Designing a minibinder against a DUF4830 protein

The target is a DUF4830 domain-containing protein from Bacillales, or possibly one domain of it: MNTLKYLLILFLLSLSIGCTGETKTTSEQSISRSYLEEKGYRISSKDGQVESYELTEQKLSVLPYMMYWGLQRVNPSDYIGKTIHIQKFTVTNHPLSKDKVDVFVYLADGQPIGGTSFPYGDTTDGGYWSIEGKNLEDIQGMSYQEWRKSWTEKYKSTSPDEA

The starting binder has 66 residues: NKKKKLKKLILELKKSNDLDIDDEDFDSLIDLAEKGDEASLERVREALGFLRGYQRYIRRKKKKKQ

Predicted complex (target, then binder):
Amino acid sequence: MNTLKYLLILFLLSLSIGCTGETKTTSEQSISRSYLEEKGYRISSKDGQVESYELTEQKLSVLPYMMYWGLQRVNPSDYIGKTIHIQKFTVTNHPLSKDKVDVFVYLADGQPIGGTSFPYGDTTDGGYWSIEGKNLEDIQGMSYQEWRKSWTEKYKSTSPDEA
Amino acid sequence: NKKKKLKKLILELKKSNDLDIDDEDFDSLIDLAEKGDEASLERVREALGFLRGYQRYIRRKKKKKQ
């Protein structure tokens, strides 16, 4: 905690430096909290940033990212080349459970763009839901099989991973 | 060991492939497990967790139609 506070001060002094400053993590945590509260969720705990990666066509064409991004309302093509930061929270008042739910907020360019949700307590195989608690078929407006075929045509044709 | 366990789980999921996932995707998961480093094995665990969760969702949906 104190280390992040000092890194925040350092970041304010050198705005031209990229994502190595790490003070963005504290700001992204605040933005993610507001995003979740706007949806009506109540923060029970926050775990901070749990993952950061550059989105690529290759990632979109392979597991597990293919599944994660199939749950998003945004067009994944708009985010290729961007760094995705993922902030984990435990919330209540979520549609998936009367109890706690783990949520993972996805951020790009400091803005929340979506994420995923899992019921708290036993999450090793707990499901496949968007940040709003909706499944793939509800979001995509088609069956899983139709979605997978469409997705594969869009992203796998640009990836030679199989060779 | 972890590699052997994860490869076994991939093959079990492949046998019960309700998800119409291509054989090449399962082969890619096996290749990833074969690398054996912790990051690669973590990727395999994540993929298995999501696929098994979705498999149960699909099976539950089929039971409701009966």
């Amino acid at each position: 905690m104190n280390t992040l506070k000092y890194l925040l001060i350092l970041f304010l002094l050198s705005l031209s430096i990229g994502c190595t400053g790490e003070t963005k993590t504290t700001s992204e945590q605040s933005i993610s909290r507001s995003y979740l509260e706007e949806k009506g969720y109540r923060i029970s705990s926050k775990d901070g940033q749990v993952e950061s990666y550059e989105l690529t066509e290759q990632k979109l064409s392979v597991l597990p990212y293919m599944m994660y991004w199939g749950l998003q309302r945004v067009n994944p093509s708009d985010y290729i080349g961007k760094t995705i930061h993922i902030q984990k929270f435990t919330v209540t008042n979520h549609p998936l459970s009367k109890d706690k739910v783990d949520v993972f907020v996805y951020l790009a360019d400091g803005q929340p763009i979506g994420g995923t949700s899992f019921p708290y307590g036993d999450t090793t195989d707990g499901g496949y839901w968007s940040i709003e608690g909706k499944n793939l078929e509800d979001i995509q407006g088609m069956s899983y099989q139709e979605w997978r075929k469409s997705w594969t045509e869009k992203y796998k044709s640009t990836s030679p991973d199989e060779a | 060991n972890k590699k052997k366990k994860l490869k076994k789980l991939i093959l079990e999921l492949k046998k019960s492939n309700d998800l119409d996932i291509d054989d090449e995707d399962f082969d890619s998961l096996i290749d990833l497990a074969e690398k054996g480093d912790e990051a690669s094995l973590e990727r395999v665990r994540e993929a298995l967790g999501f696929l098994r969760g979705y498999q149960r969702y699909i099976r539950r949906k089929k039971k409701k139609k009966q």

At the site, the binder's Leu29 and Ala47 rest on the target's Leu63 and Pro64, while its Phe50 and Tyr54 meet the target's Tyr68, Tyr128 and Tyr144. Around them, binder Asp22, Arg43 and Arg56 form salt bridges with target Arg148, Glu51 and Asp125, respectively. Every structure and outcome here is a computed estimate, and none has been measured.

How does a mutant with E24L, F50W, L51Q and R56H stack up against the start? Behind it in predicted binding, with no reliable pose. The swaps enlarge Phe50, make Leu51 polar and replace the arginine paired with target Asp125, all in the binder's third helix. Any of these could matter, whereas its Glu24 had no steady contact.

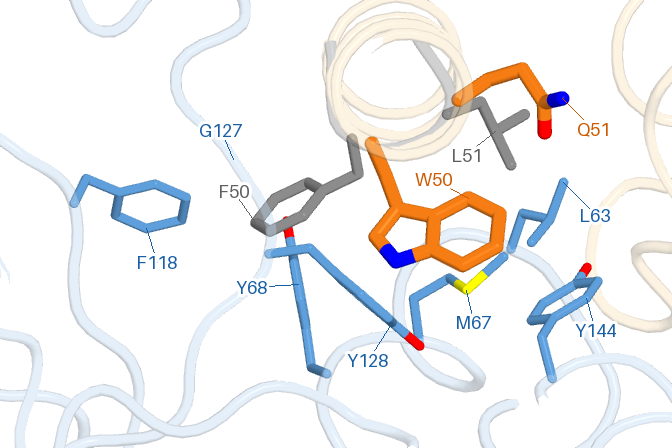
F50W and L51Q overlaid on the earlier pose near target Met67, Tyr68 and Tyr128, with old side chains gray, new ones orange and target residues blue. Dashes in these pictures mark polar contacts in a single prediction; the description keeps to bonds found in a majority of the models.

Tighter or looser binding after D22V, F50A, R52S and G53D? Looser, by prediction, and again the binder cannot be placed confidently. It gives up Asp22's salt bridge and Phe50's ring, and trades a positive charge for a negative one near target Asp125. Each is a plausible cost.

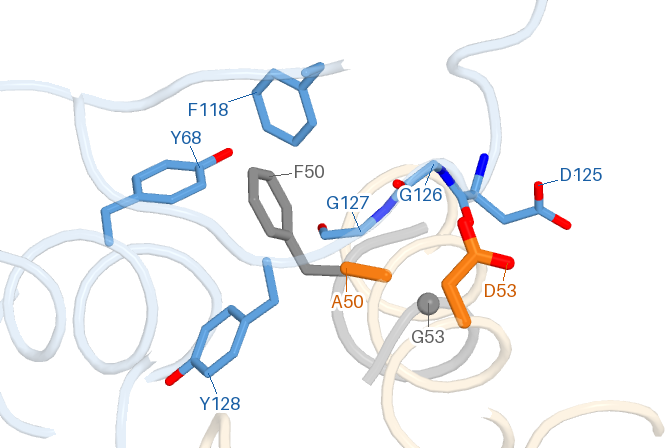
F50A and G53D overlaid on the earlier pose near target Tyr68, Asp125 and Tyr128.

What does D18E do to affinity? Nothing meaningful is predicted. This binder loop position keeps its charge and has no steady target contact either way, so the start remains the current lead.

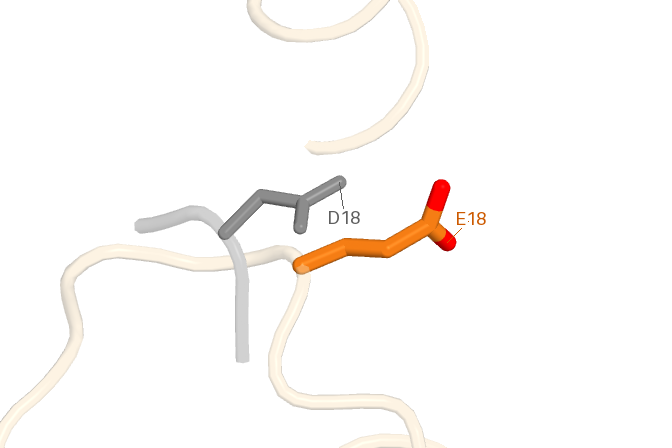
D18E, with the old binder overlaid on the new pose and no target residue close enough to draw.

Can you tell me whether E24G with K61N improves affinity? No, computed affinity is steady. Neither helical position holds the target before or after. Binder Gly49 gains a backbone hydrogen bond to target Gly127, without evident benefit, and the swaps are left behind.

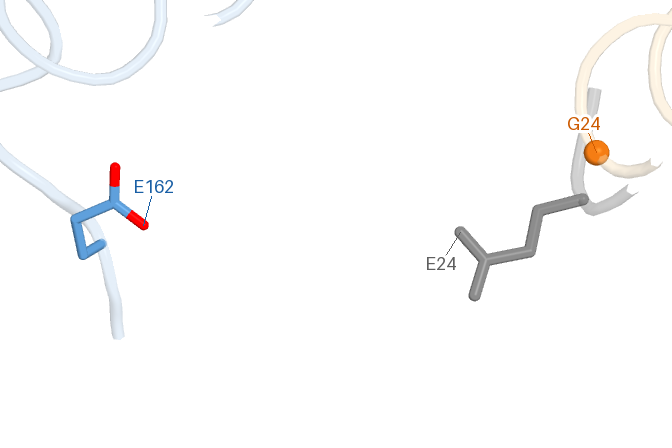
E24G beside target Glu162.

Is L19F deleterious to binding? No, it is predicted to be neutral. The binder's loop leucine only grazes target Tyr144, and phenylalanine finds no steady partner. Binder Tyr54 gains a hydrogen bond to that tyrosine's backbone, but the current lead stands.

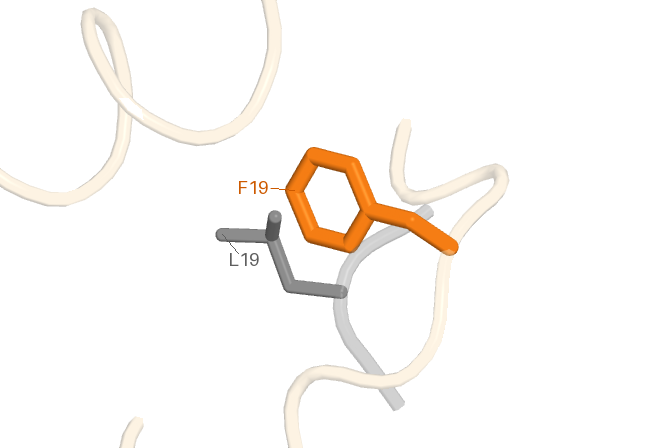
L19F, with the old binder overlaid on the new pose and no target residue within drawing range.

True or false: D25S with R43K strengthens binding. True, predicted binding improves greatly, and this mutant becomes the current lead. In the binder's second helix, Asp25 had no steady contact, whereas serine nestles against target Leu63 and hydrogen-bonds to its backbone. A small, uncharged side chain probably suits that greasy neighbor better. Binder Lys43 keeps the salt bridge to target Glu51 and leans on Pro64 instead of Tyr65. Binder Ile21 also reaches target Leu63, and binder Asp22 and Glu24 pair with target Lys156. The two swaps cannot be credited separately.

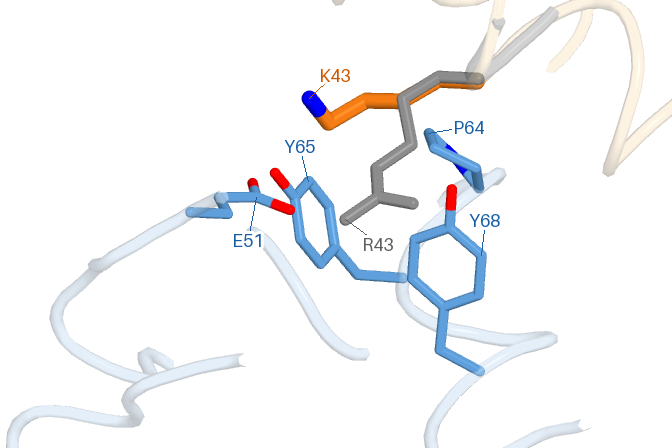
R43K near target Glu51, Pro64, Tyr65 and Tyr68, with the old binder overlaid on the new pose.

How does a mutant with N17E, L19I, I21L and S28M compare with the current lead? It falls far behind in predicted binding. Binder position 17 stays out of contact, 19 lets go of target Tyr144, and 21 now only brushes target Leu63. Binder Met28 reaches target Val62 and Tyr65 but lacks the hydroxyl of Ser28, which hydrogen-bonded to Leu63's backbone. The new packing apparently cannot repay these losses.

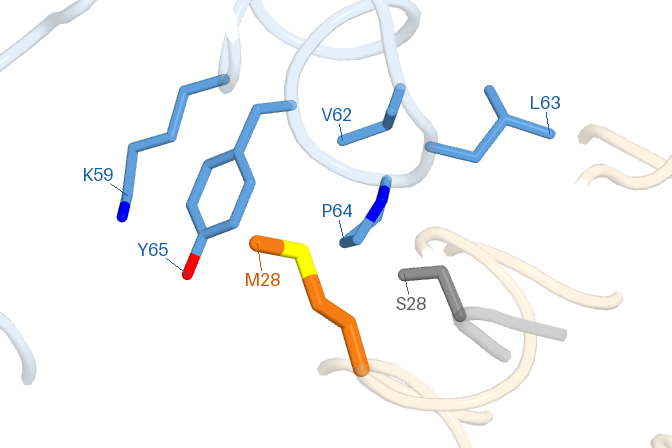
S28M beside target Val62, Leu63, Pro64 and Tyr65.

Tighter or looser after L6Y, E24Q, E46T and F50Y? Much looser, the prediction says. Binder Tyr6 gains packing on target Thr124, but Gln24 loses the salt bridge to target Lys156, and Thr46 loses the hydrogen bond to target Tyr68. The binder's ring at 50 leaves target Met67, Leu136 and Tyr144 and hydrogen-bonds to Thr116 and Ser117. Those bonds may be a poor exchange for a hydrophobic seat.

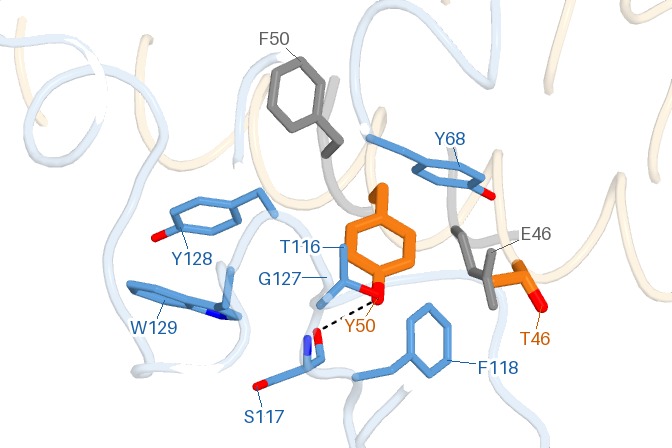
F50Y and E46T near target Tyr68, Thr116, Ser117, Phe118 and Tyr128.

What do I21W and F50M do to affinity? They lower the predicted affinity sharply. Binder Trp21 spreads onto target Met66, Met67 and Tyr144, yet binder Met50 misses target Leu136 and Tyr144, and binder Ser25 loses its hydrogen bond. Touching more of the target in one place need not mean a better fit overall.

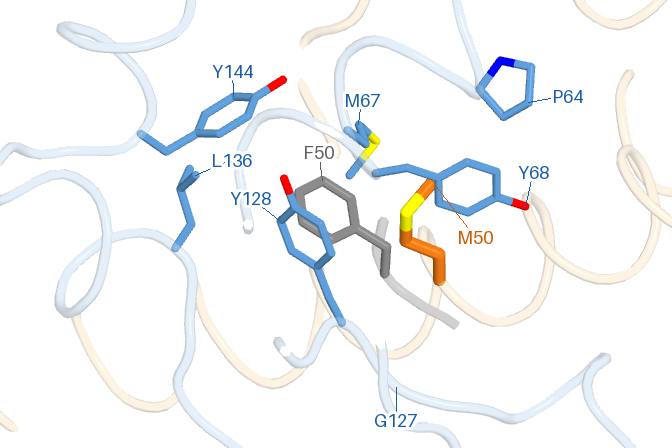
F50M among target Met67, Tyr68, Tyr128, Leu136 and Tyr144.

Would you say L6F, L29A, F50M and Y54V improve affinity? No, modelled affinity drops steeply. The pose shifts, and although binder Phe6 meets target Thr124, Ala29 no longer reaches target Leu63. Binder Met50 moves to target Tyr68 and Phe118, and Val54 to target Met67 and Tyr128, both abandoning Tyr144. The salt bridges to target Lys156 go too, so the damage is hard to assign.

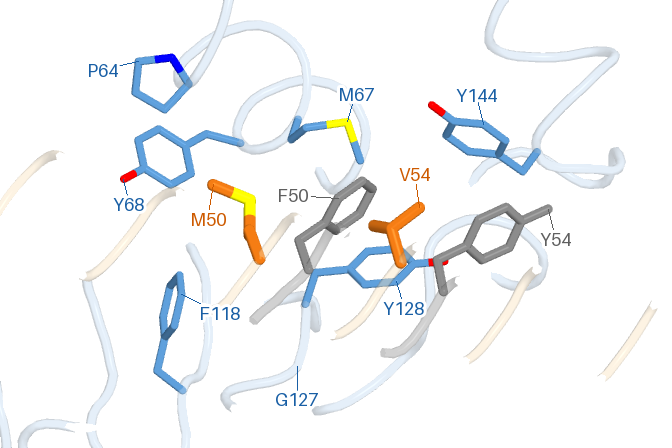
F50M and Y54V near target Met67, Tyr68, Phe118 and Tyr128.

Is I21Y with Y54S deleterious? Yes, severely so in the prediction, which yields no trustworthy pose. Binder Ile21 had rested on target Leu63 and Arg148, and binder Tyr54 on target Glu137 and Tyr144. One side chain grows as the other shrinks, and either could be responsible.

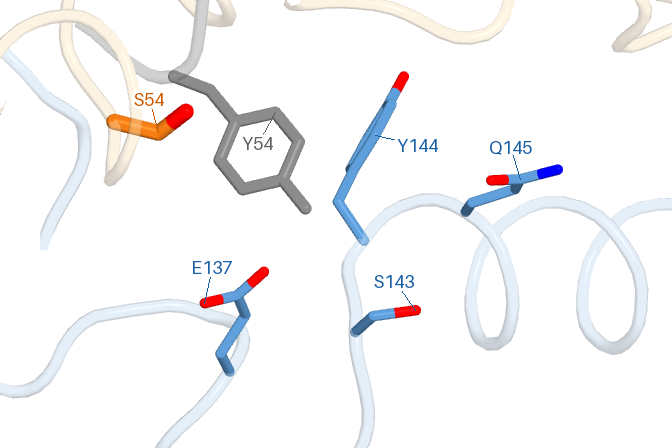
Y54S near target Glu137, Tyr144 and Gln145.

True or false: I21L alone strengthens binding. False; predicted binding gets much weaker. Leucine still touches target Leu63 and Arg148 and adds Met66, but binder Ser25 loses both its packing and its hydrogen bond at Leu63. Isoleucine's shape, branched close to the backbone, may help seat this loop and the adjoining helix, which would also fit the poor showing of the tryptophan and tyrosine mutants.

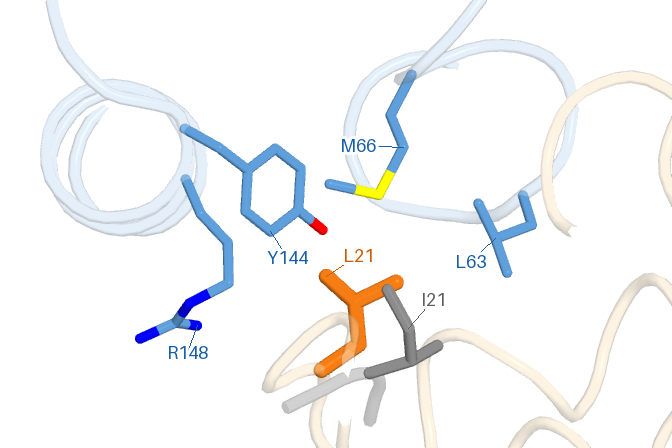
I21L among target Leu63, Met66, Tyr144 and Arg148.

Where do E42S and F50Y leave the binder relative to the current lead? Far behind on computed binding. Binder position 42 has no steady contact either way, while Tyr50 again forsakes target Met67, Leu136 and Tyr144 for Thr116 and Ser117. That makes the tyrosine the likelier cause, though it is not tested alone.

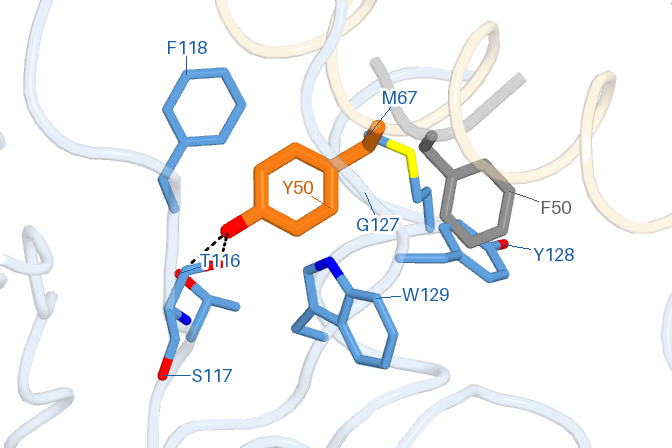
F50Y near target Met67, Thr116, Ser117 and Tyr128.

Tighter or looser after G49S? Tighter, as modelled, and this mutant becomes the current lead. Glycine in the binder's third helix already made backbone hydrogen bonds to target Thr124 and Gly127. Serine keeps them, packs against Phe118 and Thr124, and adds hydrogen bonds to the backbone of Gly126 and Gly127. Its small hydroxyl seems well matched to the exposed backbone of this target loop.

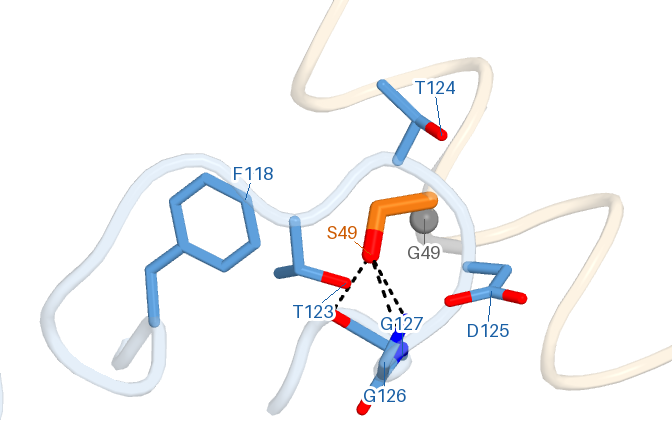
G49S beside target Phe118 and the loop from Thr123 to Gly127.

What does K5R do to affinity? Predicted affinity holds steady, so the swap is not kept. Arginine in the binder's first helix reaches target Thr124 with a hydrogen bond that lysine lacked. The contacts do not explain why this buys nothing.

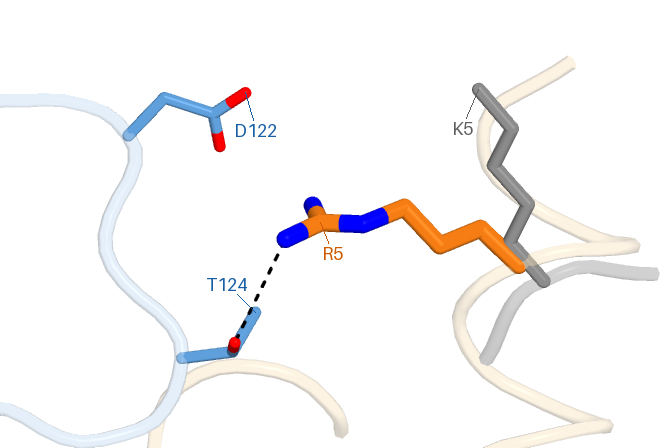
K5R near target Asp122 and Thr124.

Can you tell me whether E24D, E46Q, Y54Q and Y57I improve affinity? Yes, predicted affinity improves, and all four are kept. Binder Asp24 preserves the salt bridge to target Lys156, and Gln46 keeps the hydrogen bond to target Tyr68 and the packing on Phe118 and Tyr128. Binder Gln54 stays on target Tyr144 but releases Glu137, while Ile57 remains marginal. Binder Arg52 gains a salt bridge to target Asp125. Shedding the charge at 46 may suit its aromatic surroundings, but no swap is isolated.

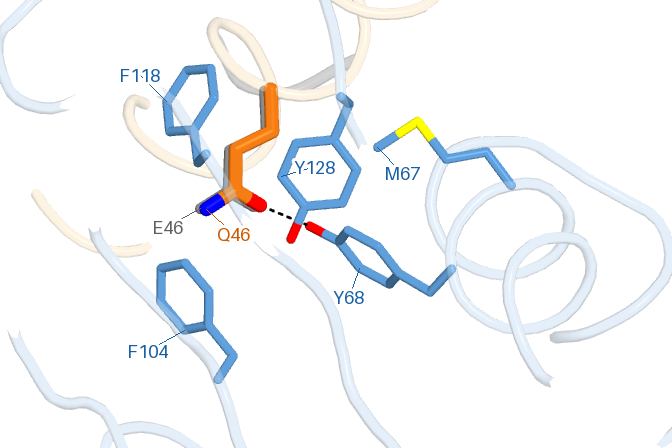
E46Q among target Tyr68, Phe104, Phe118 and Tyr128.

That mutant is the best overall, with a confidently modelled interface and far better predicted binding than the start. It carries E24D, D25S, R43K, E46Q, G49S, Y54Q and Y57I: NKKKKLKKLILELKKSNDLDIDDDSFDSLIDLAEKGDEASLEKVRQALSFLRGQQRIIRRKKKKKQ

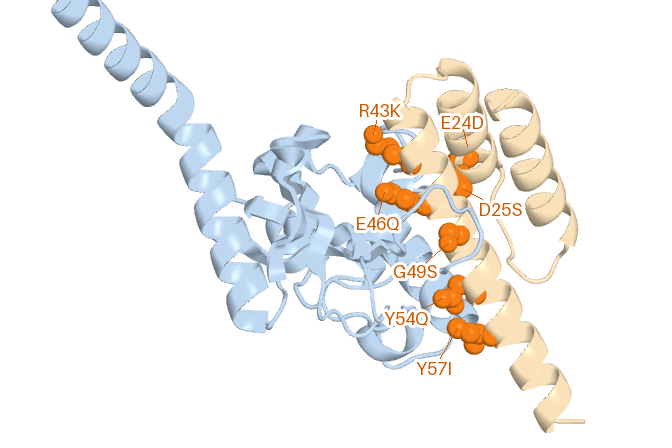
The final complex, with the target pale blue, the binder pale orange and side chains that differ from the start as orange spheres.

So what does this target want? The predictions favor phenylalanine at binder position 50, against target Met67, Tyr128, Leu136 and Tyr144, and leucines at binder 19, 29, 32 and 51 covering target Tyr144, Leu63 and Pro64. They favor serines where target backbone is within reach: binder 25 and 28 at Leu63, and binder 49 at Gly126 and Gly127. Glutamine serves at binder 46 and 54. Around the rim they favor complementary charges, with acids at binder 22 and 24 facing target Arg148 and Lys156, and bases at binder 43, 45, 52, 56 and 61 facing target Glu51, Asp122, Asp125 and Glu137.

They argue against replacing binder Ile21, even with leucine, and against replacing Phe50, although that residue is only ever changed alongside others. Extra bulk or an extra hydrogen bond is a doubtful bargain if it displaces the contacts already there.